The target is a FadR/GntR family transcriptional regulator from Pseudomonadota, possibly a single domain of the full protein. The binding site spans helical surface and adjoining loops, and the binder is a nanobody of 113 residues, numbered sequentially along its chain.

Target sequence: NRGSLSDTVYEALHELITTGAFAENSRLPSENDLALEYKVSRPVLRQALSRLRNEGLVESRQGSGSFVSRRATGSISFG

Starting nanobody: QVQLQESGGGLVQPGGSLRLSCAASGTAFSNKARGWYRQAPGKERELVASILGKYLISYAESVEGRFTISRDNVKNTLYLQMNSLKPEDTAMYYCRDFYYDSWGQGTQVTVSS

Folding the sequences together gives this model.
């Protein structure tokens, strides 16, 4: 069940990142704040973040936390 | 559908402050992701700040520490408190609802000495 929760968090964050809801190269909220937001344990959250990091959507900066990758923003069509 | 209306823009001196408001009406969901964008003449529209949940708040590096995004779920209103304003903050500011992909008409902020 932890894997299922992690998948849910991953999908939610993935959508926010790829649709441009985070400013490019911006700092992600802390792990504690993310865990509170999604109502999951920190290990479940870290699993989701690790997956995002492996896909290049998030990058860690030593001593500074995690950031949205410069190339992670999506384009939005205006119809 | 959600309708968004910005207000609070105006002319201000460098170092000054303004508070922008974005009222939502229609089928608005108070917990949904919203943000502020800005567009200066001749430049691309850029995301300035977003509030994506209770604890999920993001700022562009250029405004971090000077601008504060917040919302009032009772009034269905999104705010942008802008302090220590600089001439480069001059732009049309737009509110966006990410869920419905809806935009307001914008409110002009002009920072000039």
């Amino acid at each position: 069940n932890r894997g299922s929760l992690s998948d849910t968090v991953y999908e939610a964050l993935h959508e926010l990142i790829t649709t441009g809801a985070f400013a490019e190269n911006s700092r992600l909220p802390s792990e504690n704040d993310l865990a509170l937001e999604y109502k999951v344990s920190r290990p479940v959250l870290r699993q989701a973040l690790s997956r995002l990091r492996n896909e290049g959507l998030v990058e860690s900066r030593q001593g500074s936390g995690s950031f949205v990758s410069r190339r992670a923003t999506g384009s939005i069509s205006f119809g | 559908q959600v309708q968004l209306q910005e207000s609070g823009g105006g002319l201000v001196q460098p170092g000054g402050s303004l508070r922008l408001s974005c009222a939502a009406s229609g089928t608005a969901f108070s917990n949904k992701a919203r943000g502020w964008y800005r567009q200066a003449p001749g430049k691309e529209r850029e995301l300035v700040a977003s509030i994506l949940g209770k604890y999920l708040i993001s700022y562009a590096e250029s405004v971090e520490g000077r601008f504060t995004i917040s919302r009032d779920n009772v009034k269905n209103t999104l705010y942008l408190q802008m302090n220590s304003l600089k001439p480069e903050d001059t732009a049309m500011y737009y509110c966006r609802d990410f869920y419905y992909d809806s935009w307001g008409q914008g409110t002009q902020v002009t920072v000039s000495s």

At the outset, the nanobody's CDR2 covers the target's Leu16, Ala21, Phe22, Pro29 and the helical stretch from Asp33 to Tyr38, with smaller contributions from CDR3 and the framework. All structures and binding outcomes here are computational estimates, and none has been measured. Each round alters the template, the best design so far.

The first round changes leucine 56 to isoleucine in CDR2, and the variant scores far below the template. Leu56 lies against the target's Pro29, Leu34, Glu37 and Tyr38, whereas the variant cannot be placed reliably. The two side chains are equal in size and similarly hydrophobic, so branching next to the backbone probably spoils the fit.

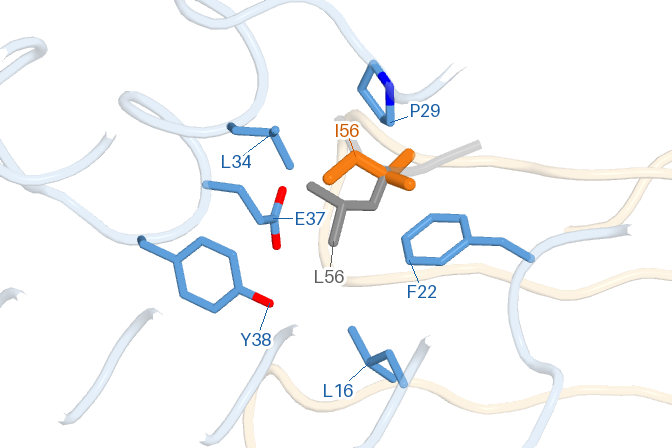
Leucine 56 to isoleucine, with the old side chain in gray, the new one in orange and target residues, including Pro29, Leu34 and Tyr38, in blue. The close-ups each come from a single predicted structure, whose polar contacts are dashed; some don't hold up in repeat predictions, and the text doesn't count them.

The second round combines asparagine 31 to aspartate in CDR1 with leucine 52 to lysine in CDR2. The pair outperforms the template in silico and is carried forward. Position 31 has no lasting contact in either form. Lys52 gives up the target's Ala21 and Phe22 but keeps Leu16, reaches Tyr38 and forms a salt bridge with Glu37. Elsewhere, the binder's Arg96 gains a hydrogen bond to the target's Thr19 backbone, while its Ser58 loses one to Ser26. The salt bridge is a plausible cause, though this round cannot separate the substitutions.

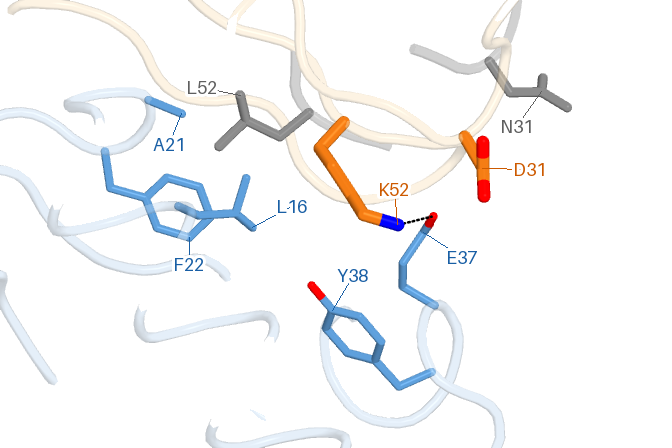
Leucine 52 to lysine and asparagine 31 to aspartate, with target Leu16, Glu37 and Tyr38.

Next come leucine 56 to serine and, in CDR3, phenylalanine 98 to leucine, which together give a much poorer predicted binder. No dependable binding mode emerges. Serine would remove most of the hydrophobic surface at position 56, and leucine lacks the ring that Phe98 lays over the target's Thr19, Gly20 and Ala21. Either loss could be responsible.

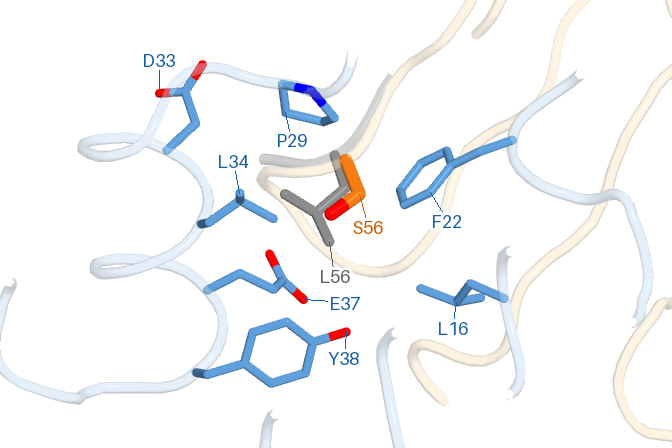
Leucine 56 to serine, laid onto the earlier design's pose, with target Phe22, Pro29, Leu34 and Tyr38.

With tyrosine 55 to alanine and serine 58 to glycine, both in CDR2, the modelled interaction gets far weaker and its geometry becomes uncertain. Tyr55 rests against the target's Asp33, Leu36 and Glu37, while Ser58 only grazes the surface. Losing the ring seems the larger change, but glycine may also loosen the backbone.

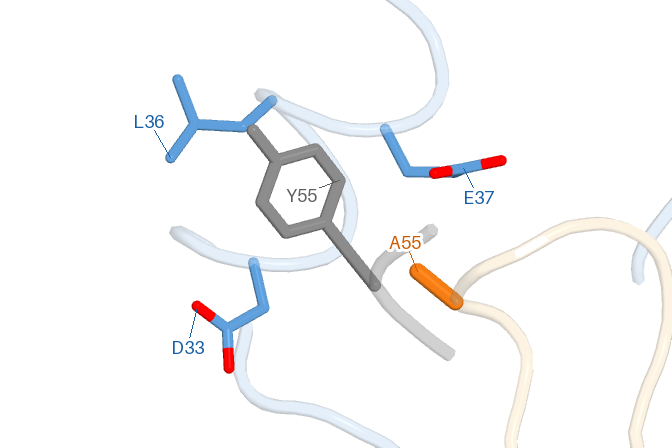
Tyrosine 55 to alanine, with target Asp33, Leu36 and Glu37.

The fifth round substitutes CDR2 isoleucine 57 to arginine, which is predicted to be advantageous and joins the template. Both side chains merely brush the target's Pro29. Lys52 loses its close contact with the target's Glu37 and Tyr38 apart from the salt bridge, and Leu56 no longer meets Phe22. The contacts do not explain the gain.

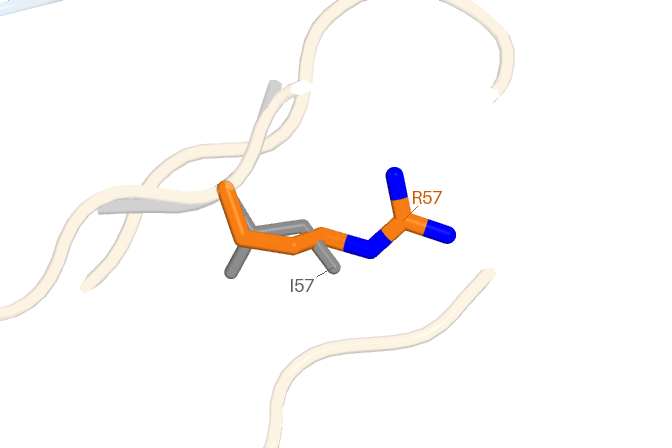
Isoleucine 57 to arginine, with no target residue near enough to be drawn.

Changing alanine 33 to valine in CDR1 is predicted to be tolerated without benefit, so the template stands. The larger side chain turns a glancing approach to the target's Ala21 into firm contact. Polar links appear to the target's Asn25, Ser26 and Arg27, but those from Arg96 to Thr19 and Phe98 to Gly20 disappear, and these shifts may cancel.

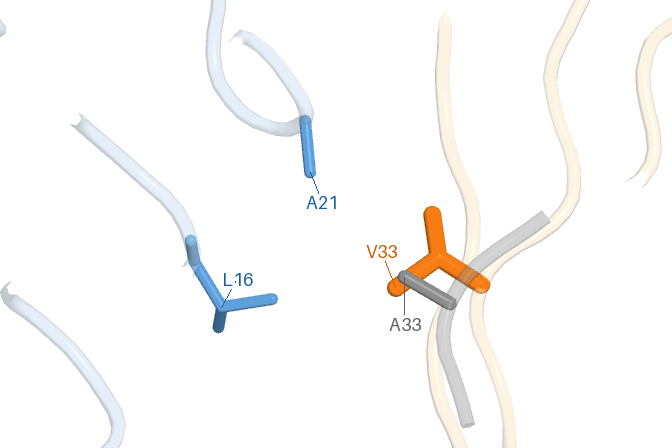
Alanine 33 to valine, with target Leu16 and Ala21.

Round seven pairs glycine 53 to tyrosine with serine 58 to arginine in CDR2. This variant underperforms severely in silico and finds no convincing placement. Gly53 skims the target's Glu37 and Ser58 now meets Phe22, so a bulky replacement could crowd either spot.

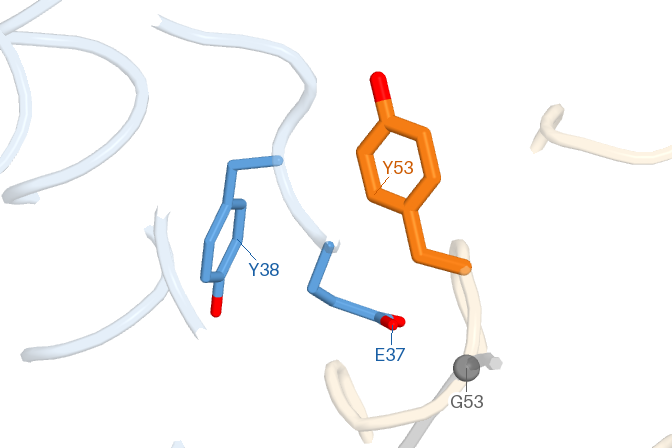
Glycine 53 to tyrosine, with target Glu37 and Tyr38.

Serine 50 to isoleucine and tyrosine 55 to arginine, again both in CDR2, are jointly predicted to be highly damaging. The complex is too uncertain to read new contacts from it. Isoleucine lacks the hydroxyl that bonds Ser50 to the target's Ala21 backbone, and arginine replaces a flat ring with a flexible, charged chain. Their shares of the loss cannot be separated.

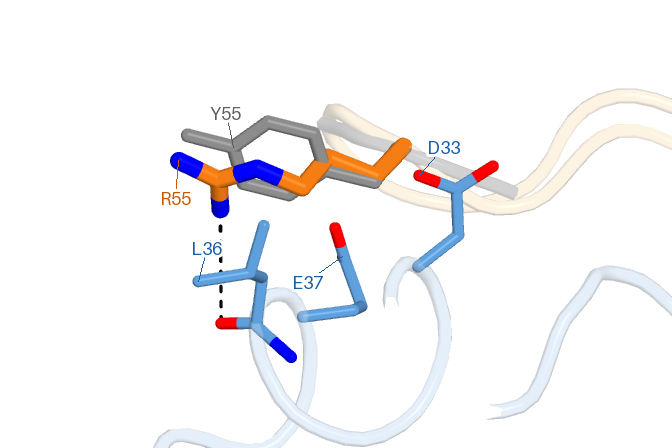
Tyrosine 55 to arginine, with target Asp33, Leu36 and Glu37.

The ninth round makes a single substitution, tyrosine 55 to valine, and it scores far below the template. Valine preserves the backbone hydrogen bond to the target's Glu37 and still touches Asp33, but no longer reaches Leu36. The broad ring apparently supplies coverage of this helix that a short hydrophobic side chain cannot.

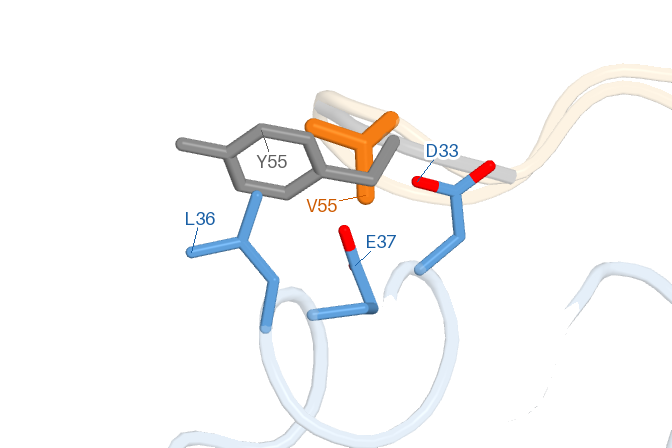
Tyrosine 55 to valine, with target Asp33, Leu36 and Glu37.

When tyrosine 55 to arginine accompanies phenylalanine 98 to leucine, the modelled interaction becomes much weaker. Arg55 keeps the backbone bond and contact with the target's Leu36, but leaves Asp33. It forms a salt bridge with Glu37 as Lys52 loses its own, suggesting competition for the carboxylate. Leu98 retains only the target's Ala21, and the Arg96 bond to Thr19 goes. New links to the target's Ser26 and Arg27 do not compensate, and neither substitution can be blamed alone.

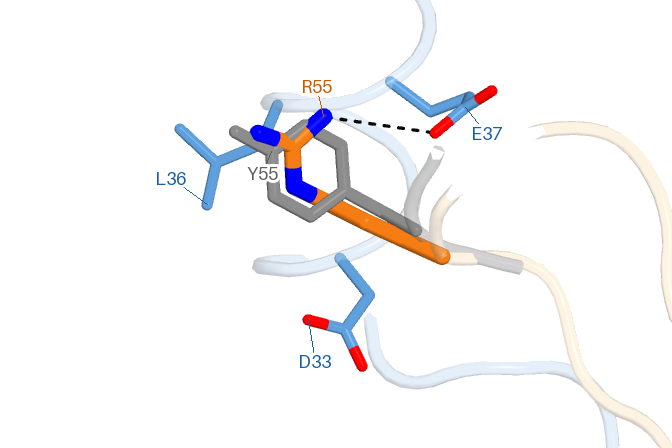
Tyrosine 55 to arginine, with target Asp33, Leu36 and Glu37.

Round eleven changes serine 58 to valine, yielding a far better predicted binder that becomes the template. Serine contacts the target's Phe22, whereas valine reaches Pro29 as well, and the framework's Glu64 gains a salt bridge with the target's Arg27. A compact hydrophobic side chain probably suits these nonpolar rings better than a hydroxyl does.

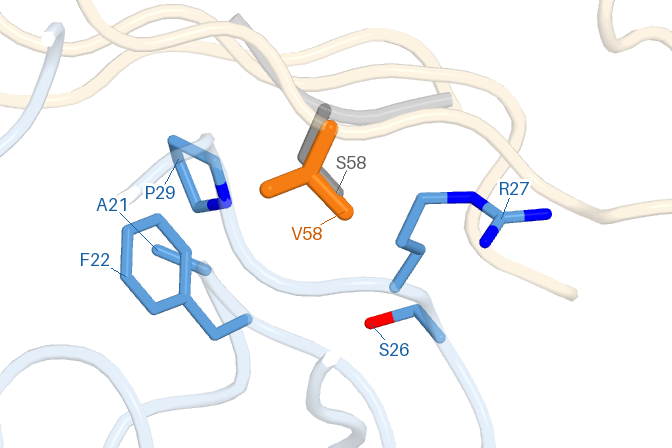
Serine 58 to valine, with target residues including Phe22, Arg27 and Pro29.

The reversion of lysine 52 to leucine underperforms by a wide margin in silico. Leucine regains the target's Ala21 and Phe22 but cannot pair with Glu37. Although the binder's Tyr99 picks up the target's Glu15, Tyr55 loses Asp33, and Leu56 loses Leu34 and Tyr38. This isolates the value of lysine in the present template and suggests that its salt bridge holds CDR2 against the helix.

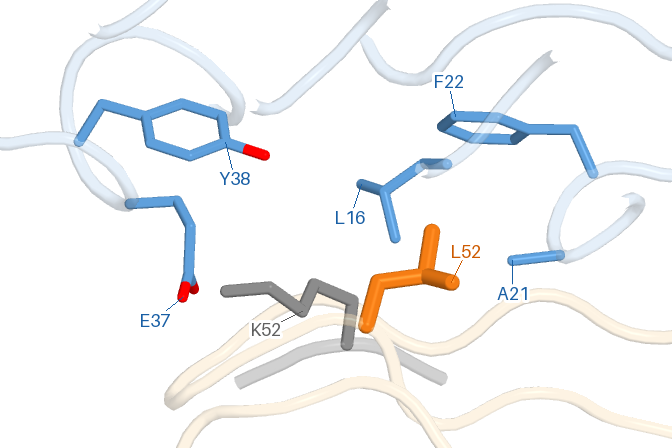
Lysine 52 to leucine, with target Leu16, Ala21, Phe22 and Glu37.

Alanine 28 to proline, in CDR1, scores about level with the template and is not retained. Neither residue engages the target consistently, which may be why a stiffer backbone here makes little difference.

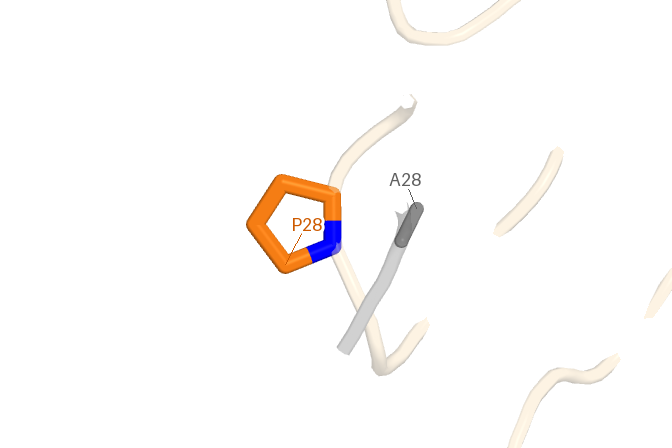
Alanine 28 to proline, with no target residue within drawing range.

On its own, serine 50 to isoleucine is predicted to be severely damaging. Ser50 sits against the target's Ala21 and hydrogen-bonds to its backbone, while the variant has no trustworthy placement. Isoleucine probably both crowds the target's loop and leaves a backbone group without its partner.

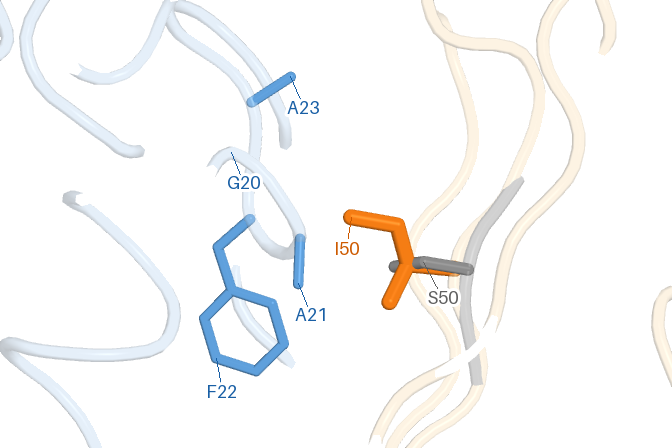
Serine 50 to isoleucine, laid onto the earlier design's pose, with target Gly20, Ala21, Phe22 and Ala23.

With glycine 53 to serine, the modelled interaction gets far weaker. Serine makes its own hydrogen bond to the target's Glu37, but that residue loses the salt bridge from Lys52 and the backbone bonds from Lys54 and Tyr55. Together with the earlier tyrosine variant, this suggests that the loop needs glycine's small size or backbone freedom to wrap around the carboxylate.

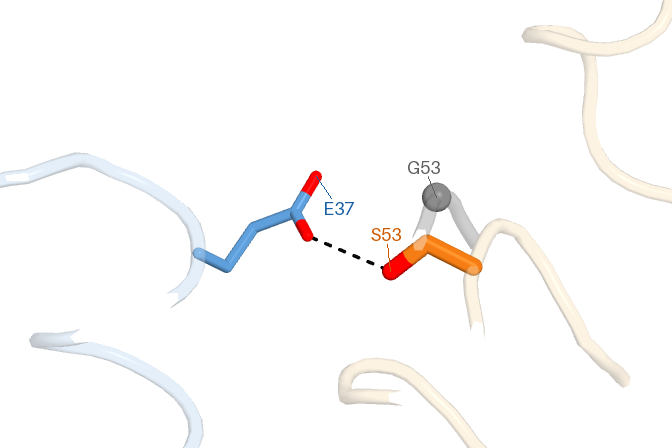
Glycine 53 to serine, with target Glu37.

Round sixteen changes leucine 56 to glutamate, and the variant scores far below the template, with no well-defined complex. A negative charge would lie among the target's Pro29, Leu34 and Tyr38 and near its acidic Asp33 and Glu37. Taken with the isoleucine and serine variants, this points to a need for both leucine's hydrophobicity and its shape.

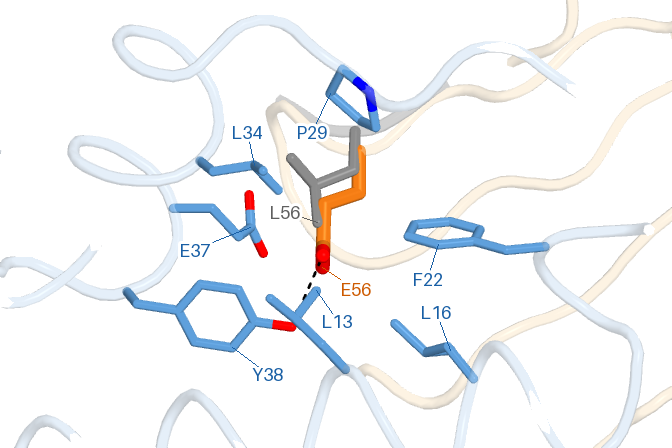
Leucine 56 to glutamate, with target residues including Pro29, Leu34, Glu37 and Tyr38.

The best design overall is the template from round eleven, which carries asparagine 31 to aspartate, leucine 52 to lysine, isoleucine 57 to arginine and serine 58 to valine. It is a far better predicted binder than the start, and its interface is modelled with confidence.

Final nanobody: QVQLQESGGGLVQPGGSLRLSCAASGTAFSDKARGWYRQAPGKERELVASIKGKYLRVYAESVEGRFTISRDNVKNTLYLQMNSLKPEDTAMYYCRDFYYDSWGQGTQVTVSS

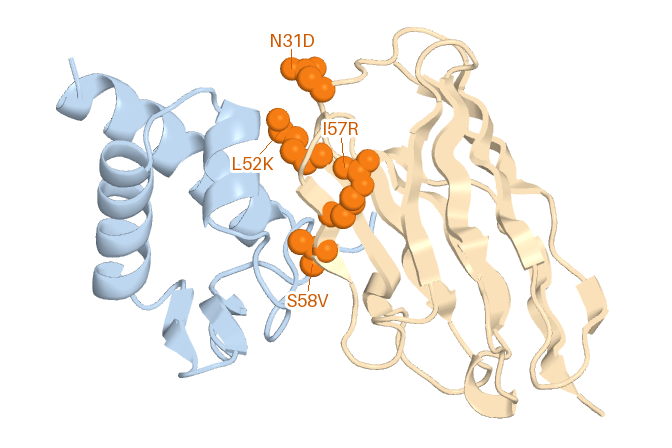
The final complex, with the target in pale blue, the binder in pale orange and side chains differing from the start as orange spheres.

For this target, the predictions favor an interface carried by CDR2. The target's Glu37 is best met by a salt bridge from Lys52 and backbone hydrogen bonds from positions 54 and 55, with glycine kept at 53. The nonpolar surface calls for a broad tyrosine ring at 55 against the target's Leu36, leucine at 56 against Pro29, Leu34 and Tyr38, and a compact valine at 58 against Phe22 and Pro29. A small hydroxyl at 50 suits the target's Ala21 backbone. Arg57 is favored for reasons the contacts leave unclear. The binder's Glu64, Arg96 and Phe98 support the edges of the site, though none is tested alone, and the CDR1 substitutions show no benefit of their own.

The predictions disfavor a side chain at 53, hydrophobic bulk at 50, a shortened side chain at 55, loss of the charge at 52, and either charge or altered branching at 56. They also argue against adding a new partner for the target's Glu37 when it displaces the existing ones.